# Minibinder variants against a Triticinae phosphotransfer protein

The target was a histidine-containing phosphotransfer protein from Triticinae: MAAAALRAHLNDHIASMYTDGVVDEDTFEELRDEGTAAEVSRLFIYDASDIIDDIDTLMEEPEVDFDEVEALTQQLMRCTSSVGAQQVNLACMNFGNFYAIKYIQGCLLSLDLVRNEFYIVRHELEVMMQLEEQIAACGPNS

The starting design was a helical minibinder of 71 residues: SPVDPKEVERVYKQAKKNIRAYKKNHPDNDDKIIKQLFEIAENNKEQALKSQQGLYVFKQFTELVGVLAAA

Modelled complex:
Amino acid sequence: MAAAALRAHLNDHIASMYTDGVVDEDTFEELRDEGTAAEVSRLFIYDASDIIDDIDTLMEEPEVDFDEVEALTQQLMRCTSSVGAQQVNLACMNFGNFYAIKYIQGCLLSLDLVRNEFYIVRHELEVMMQLEEQIAACGPNS
Amino acid sequence: SPVDPKEVERVYKQAKKNIRAYKKNHPDNDDKIIKQLFEIAENNKEQALKSQQGLYVFKQFTELVGVLAAA
Repeated sequence: MAAAALRAHLNDHIASMYTDGVVDEDTFEELRDEGTAAEVSRLFIYDASDIIDDIDTLMEEPEVDFDEVEALTQQLMRCTSSVGAQQVNLACMNFGNFYAIKYIQGCLLSLDLVRNEFYIVRHELEVMMQLEEQIAACGPNS
Repeated sequence: SPVDPKEVERVYKQAKKNIRAYKKNHPDNDDKIIKQLFEIAENNKEQALKSQQGLYVFKQFTELVGVLAAA
């Protein structure tokens, strides 16, 4: 009874993530079919957070290592692809417009947008995982 | 889905307007940066004509240059 309502809520939340473009439906449904959506989502959240923090640190240096900024940004884009976080990926492409010309002020502004898009997808994935935990607490076949 | 070329042209005109405002409002900036911003606008226009994703990135670039111009 409570589990059925939680399952309906989870399904509605996942559908809203697809409608809002938070994650790519084909990519994320494949993870769900494999039973790996929660684990891959946790890895994405940890890895992307660390990469963004590393880019932030590089951008704070007196002389920015733009080759390493590019390398980390490409790594972040591969990370976002694993869960289908397309909006973060597109924000990374725009960040590339600015680091390619070594324009620090543009880099800092566009990196803030990358981080904000990451916060959105992180929050939505955390809500999904919390609902899954609540459902699991109801016991099997609920 | 197909990109509307009229929308791409609108974004391109706005990008050029924002770059000119940036140049006017920040006259001590390196002319190299201004030239590079125009070149980015040309490259983003080309990508925007190819896909909705390219158009989204071009709109984002254009908006950010507007913010930089006003700063």

The site was a mostly helical surface, with the target's polar Asn94 and Asn97 set among Leu90, Met93, Phe98, Ile101, Leu109 and Leu113, and Tyr103 on a loop. The binder laid helix 3 along it, from Gln53 to Leu68, while helix 2 reached the target's Asn97, Ile101 and Tyr103, and helix 1 also met Tyr103.

All structures and binding effects described here were computed, not measured. Each step was ranked against the reference, meaning the best design so far, which changed only when a variant beat it.

## Step 1: V67R

V67R was predicted to leave the binder no more or less sticky toward the target. Arginine lay against the target's Leu109 as valine had, so its aliphatic stem probably sufficed at this end of helix 3.

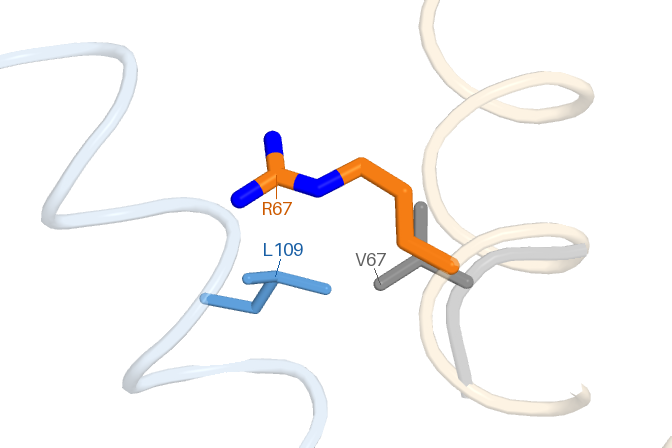
V67R beside target Leu109, with the old side chain in gray, the new one in orange and the target in blue. Each close-up shows one of several predicted models, with close polar atoms joined by dashes; only those that persist from model to model count as bonds in the text.

## Step 2: F61Y

For F61Y, the computed verdict was neutral for binding. In the middle of helix 3, tyrosine kept phenylalanine's contacts with the target's Asn97 and Phe98, and its hydroxyl brought no evident benefit.

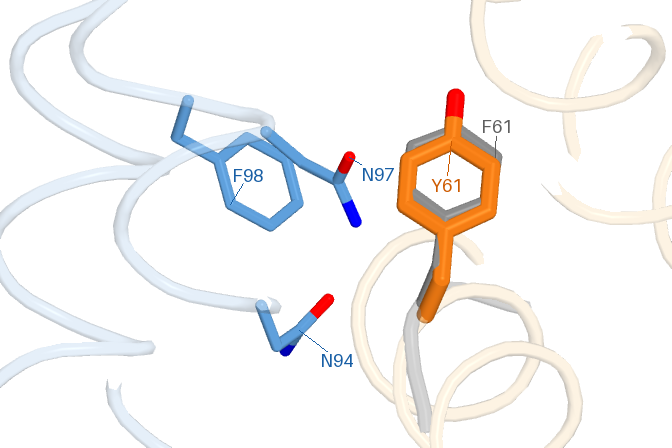
F61Y with target Asn94, Asn97 and Phe98.

## Step 3: V57E

The V57E variant was predicted to bind the target far worse. Val57, on helix 3, had nestled against the target's Leu90, Met93 and Asn94. The variant could not be placed reliably, so its contacts were unknown, but burying a carboxylate in that largely nonpolar patch would plausibly be costly.

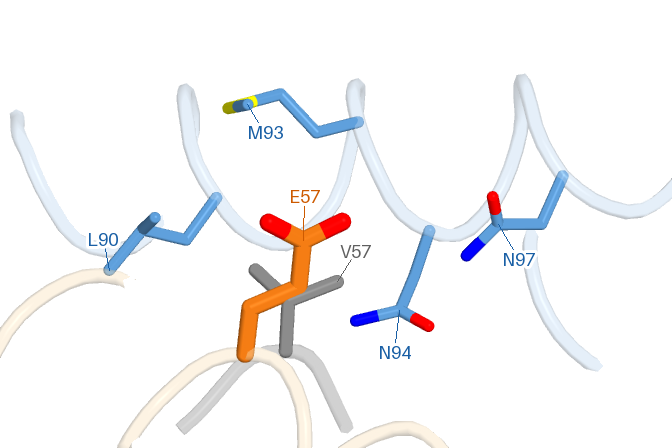
V57E with target Leu90, Met93, Asn94 and Asn97.

## Step 4: Q60E

Q60E left the binder's modelled grip on the target about the same. Gln60, on helix 3, had rested on the target's Asn94 and Leu113, whereas glutamate only grazed them. In this background, that packing seemed to count for little.

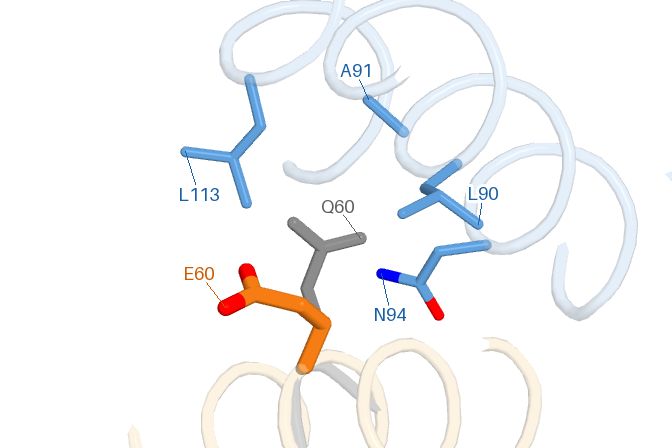
Q60E with target Leu90, Ala91, Asn94 and Leu113.

## Step 5: Y56Q

Y56Q was computed to be strongly stabilizing for binding, and the variant became the reference. Tyr56, on helix 3, had leaned on the target's Leu90, which glutamine scarcely reached. The binder's Gln53 now met Met93 and its Gln60 met Leu90, while Val57 traded packing against the target's Asn94 for a backbone hydrogen bond to it. Gln60 also hydrogen-bonded to Asn94 in the new reference, and Leu64 left the target's Ser110. Removing the bulky ring may have let the helix seat better.

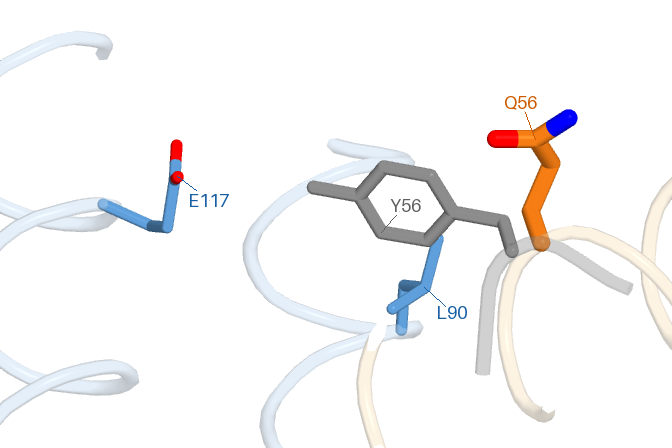
Y56Q with target Leu90 and Glu117.

## Step 6: Q53E

The Q53E variant was expected to bind about as well as the reference. Glutamate kept the contact with the target's Met93, suggesting that this early part of helix 3 tolerated a charge. The binder's Gln60 came off Leu90 at no apparent cost.

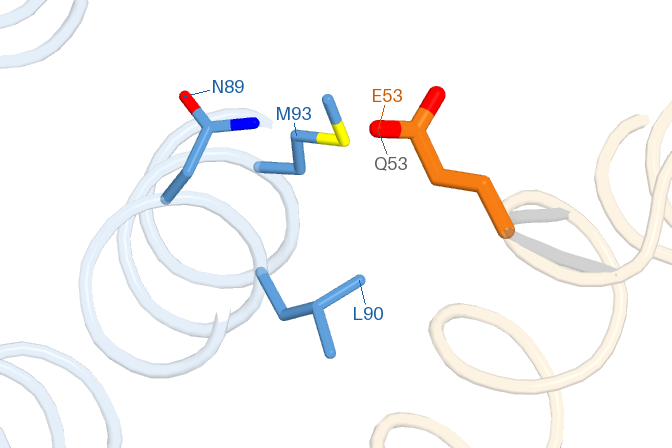
Q53E with target Asn89, Leu90 and Met93.

## Step 7: Q60N

Q60N rendered the binder far less sticky in the prediction. Gln60 had touched the target's Leu90, Asn94 and Leu113 and hydrogen-bonded to Asn94. Asparagine, one methylene shorter, still met Asn94 and Leu113 but lost Leu90 and the bond. The binder's Val57 lost its backbone bond too, as neighboring contacts reverted toward the starting pattern. The amide apparently needed glutamine's reach.

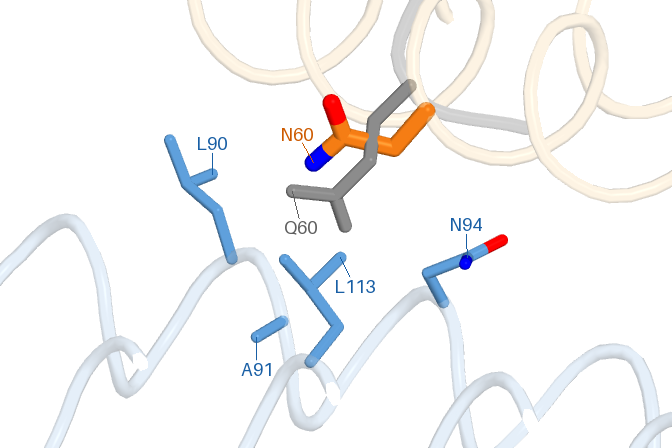
Q60N with target Leu90, Ala91, Asn94 and Leu113.

## Step 8: L64M

The predicted effect of L64M on binding was destabilizing. Leu64, on helix 3, had sat among the target's Asn94, Phe98, Leu109 and Leu113, and methionine exchanged Asn94 for Ser110. The binder's Val57 and Gln60 both lost their hydrogen bonds to Asn94, although the Phe61 backbone gained one. The longer, more flexible side chain may have unsettled the helix's fit.

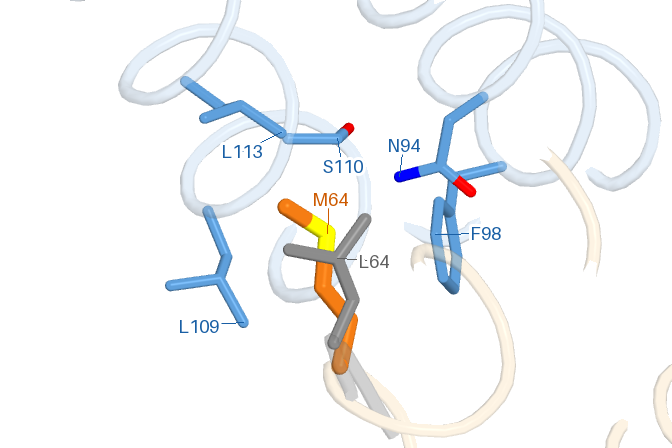
L64M with target Asn94, Phe98, Leu109, Ser110 and Leu113.

## Step 9: F61N

The F61N variant bound worse, as modelled. The ring's contact with the target's Phe98 disappeared, and asparagine instead hydrogen-bonded to Asn94 through both backbone and side chain. Those bonds presumably could not repay the lost aromatic packing, since polar groups must shed water to form them.

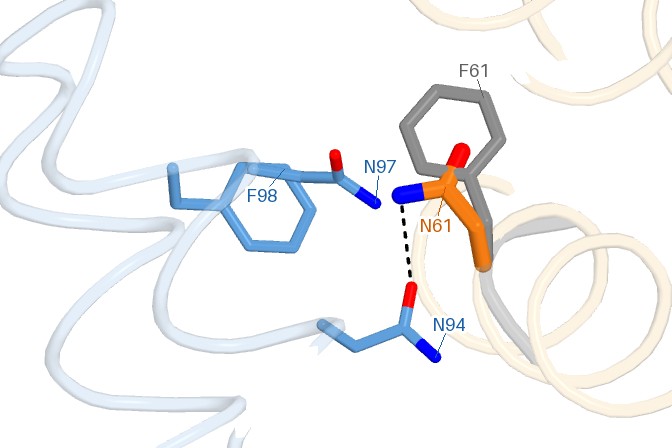
F61N with target Asn94, Asn97 and Phe98.

## Step 10: Q60E

Q60E, now made alongside Gln56, was predicted to render the binder far less sticky. Glutamate only skimmed the target's Gln87, Leu90, Ala91, Asn94 and Leu113, and the hydrogen bond to Asn94 was gone. Unlike an amide, a carboxylate cannot donate such a bond. The same substitution had been neutral in step 4, perhaps because Gln60 then had no bond to lose.

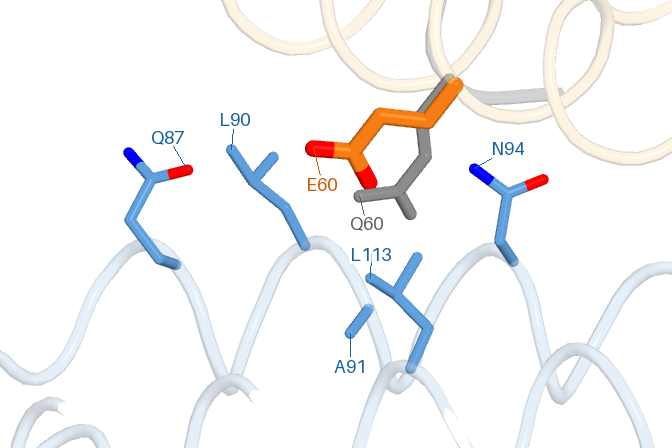
Q60E with target Gln87, Leu90, Ala91, Asn94 and Leu113.

## Step 11: L68I

For L68I, the computed verdict was destabilizing for binding. Leu68, late in helix 3, had fitted against the target's Phe98, Tyr103, Gln105, Gly106 and Leu109. Isoleucine kept all but Gly106. Branching nearer the backbone, it probably filled the space over that glycine less well.

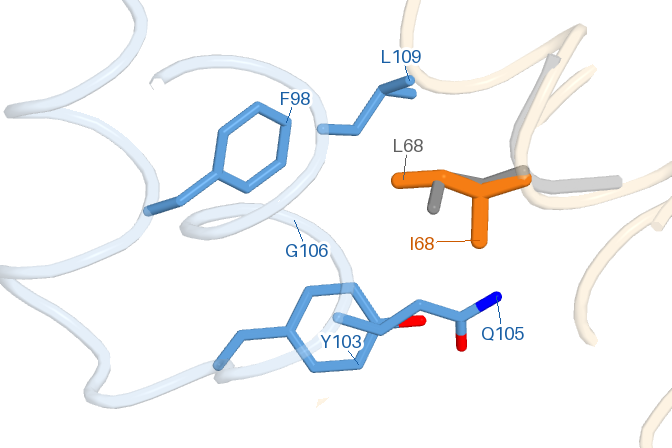
L68I with target Phe98, Tyr103, Gln105, Gly106 and Leu109.

## Step 12: Q56L

The Q56L variant was predicted to bind about as well, so Gln56 stayed. Leucine restored packing against the target's Leu90, while the binder's Gln60 lost it. Touching Leu90 from position 56 thus seemed neither necessary nor harmful, pointing to tyrosine's size or shape as the earlier difficulty.

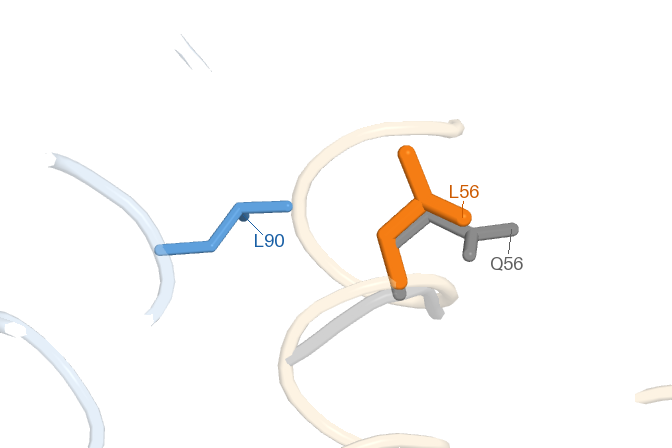
Q56L with target Leu90.

## Step 13: N44D

N44D greatly weakened the binder's predicted hold on the target. Asn44, on helix 2, had hydrogen-bonded to the target's Asn97 in the starting design but only brushed it in this reference. Aspartate formed a bond there, while the binder's Leu64 lost Leu113. A charge held near the interface may have been costly, but the contacts did not readily explain so large a drop.

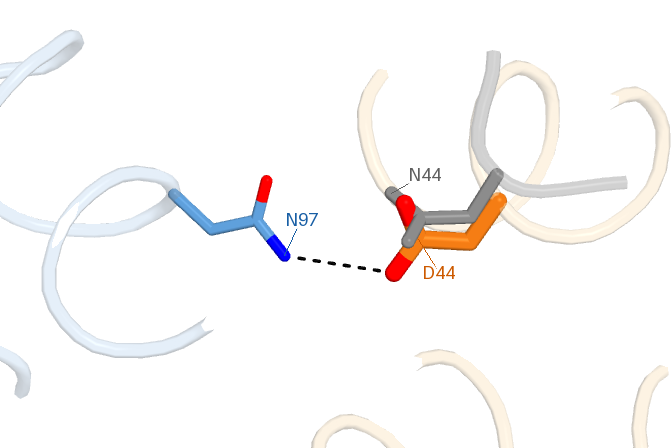
N44D with target Asn97.

## Step 14: Y22L

Y22L was computed to be stabilizing for binding and joined Y56Q in the reference. On helix 1, leucine gave up tyrosine's hydrogen bond to the target's Tyr103 but still lay against that residue. On helix 2, Ile33 gained the target's Ile101 and Leu37 gained Phe98 and Ile101. The binder's Gln60 lost packing against Asn94 but kept its bond. The smaller side chain may have let helix 2 close onto the hydrophobic surface.

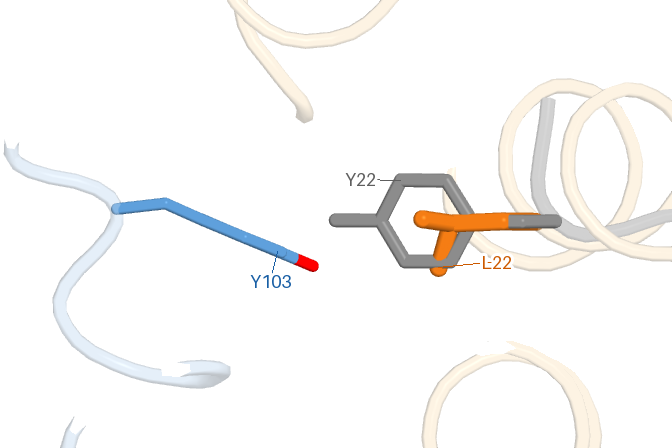
Y22L with target Tyr103.

## Step 15: Q36K

The Q36K variant was expected to bind about as well as the new reference. Both side chains reached from helix 2 to the target's Ile101, probably through their methylenes. The binder's Leu68 picked up Tyr103 without evident gain.

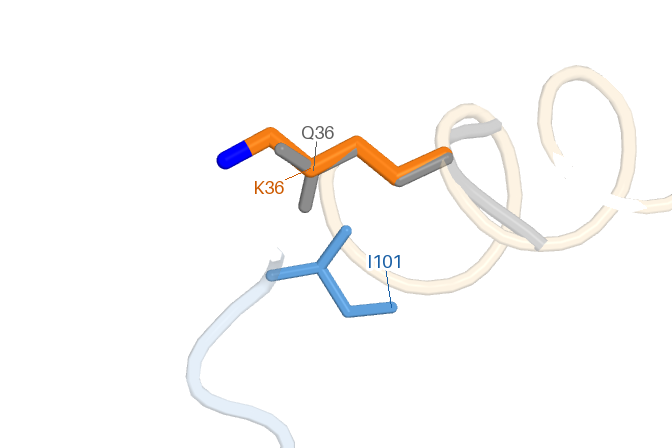
Q36K with target Ile101.

## Step 16: L68F

L68F made the modelled binder far less sticky. Phenylalanine kept the target's Phe98, Gly106 and Leu109 and exchanged Gln105 for Tyr103. Meanwhile the binder's Leu22 came off Tyr103, and its Leu64 and Val67 both came off Leu109. The ring was likely too large, prying its neighbors from the target.

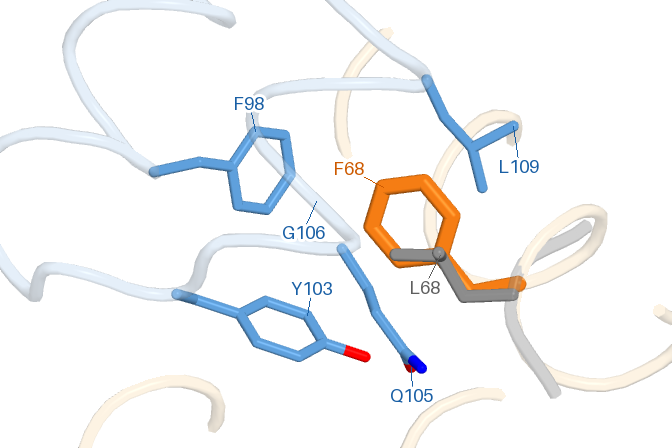
L68F with target Phe98, Tyr103, Gln105, Gly106 and Leu109.

## Step 17: N44E

The predicted effect of N44E on binding was neutral. Glutamate hydrogen-bonded to the target's Asn97, which asparagine had hardly touched. Aspartate had offered the same charge and a bond to the same partner, so neither alone explained step 13. The longer side chain may have placed the charge more comfortably, though the reference had also changed.

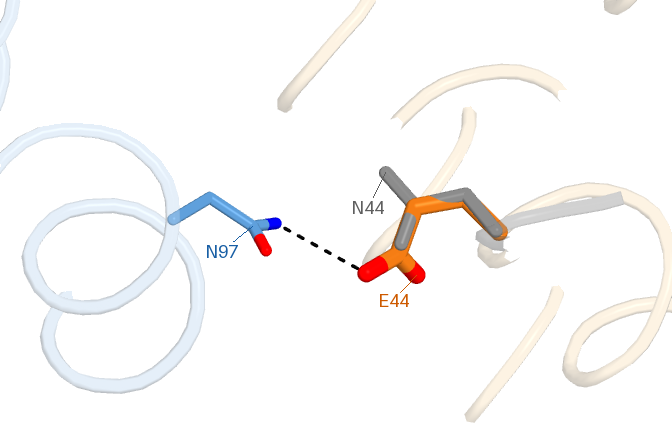
N44E with target Asn97.

## Step 18: F61V

The F61V variant was predicted to bind worse. Valine kept the target's Phe98, added Asn94 and Asn97, and made a backbone hydrogen bond to Asn94. The binder's Gln60, Leu64 and Val65 also gained contacts, but its Leu37 lost Phe98, and Val57 and Gln60 lost their bonds to Asn94. The added contacts apparently could not replace the ring and the arrangement it supported.

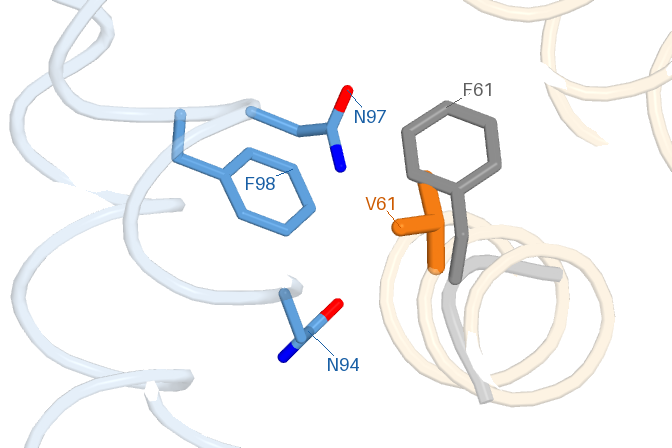
F61V with target Asn94, Asn97 and Phe98.

## What the target wants from a binder

The top-ranked design carried Y22L and Y56Q and was predicted to bind far better than the start: SPVDPKEVERVYKQAKKNIRALKKNHPDNDDKIIKQLFEIAENNKEQALKSQQGLQVFKQFTELVGVLAAA

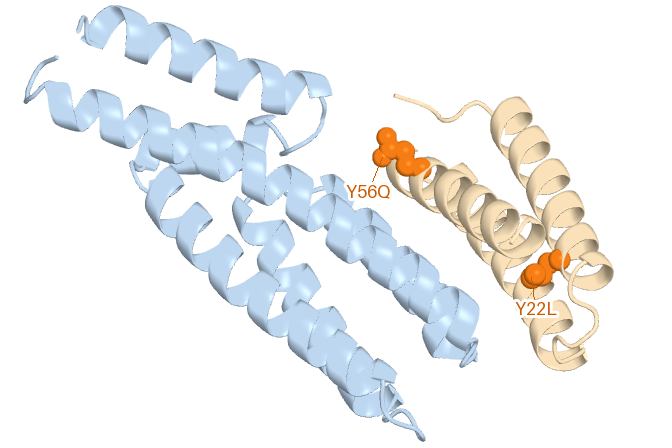
The final complex, with the target in pale blue, the binder in pale orange and the side chains from Y22L and Y56Q as orange spheres.

The predictions favored an interface carried by the binder's helix 3, with closely fitted nonpolar side chains: valine at 57 against the target's Leu90 and Met93, an aromatic ring at 61 against Phe98, and leucines at 64 and 68 around Phe98 and Leu109. Once Tyr56 was replaced, they also favored glutamine at 60, which joined the Val57 backbone in hydrogen-bonding to the target's Asn94.

Around that core, they preferred glutamine or leucine at 56 and leucine at 22 over tyrosine, with the binder's Ile33, Leu37 and Ile40 covering the target's Ile101. Lysine at 36, glutamate at 44 or 53, and arginine at 67 were each tolerated without gain.

The predictions argued against glutamate at 57, a shorter or acidic replacement for the bonded Gln60, aspartate at 44, losing the ring at 61, methionine at 64, and isoleucine or phenylalanine at 68. An added hydrogen bond was no guarantee of better predicted binding, and side-chain shape and reach appeared to matter more.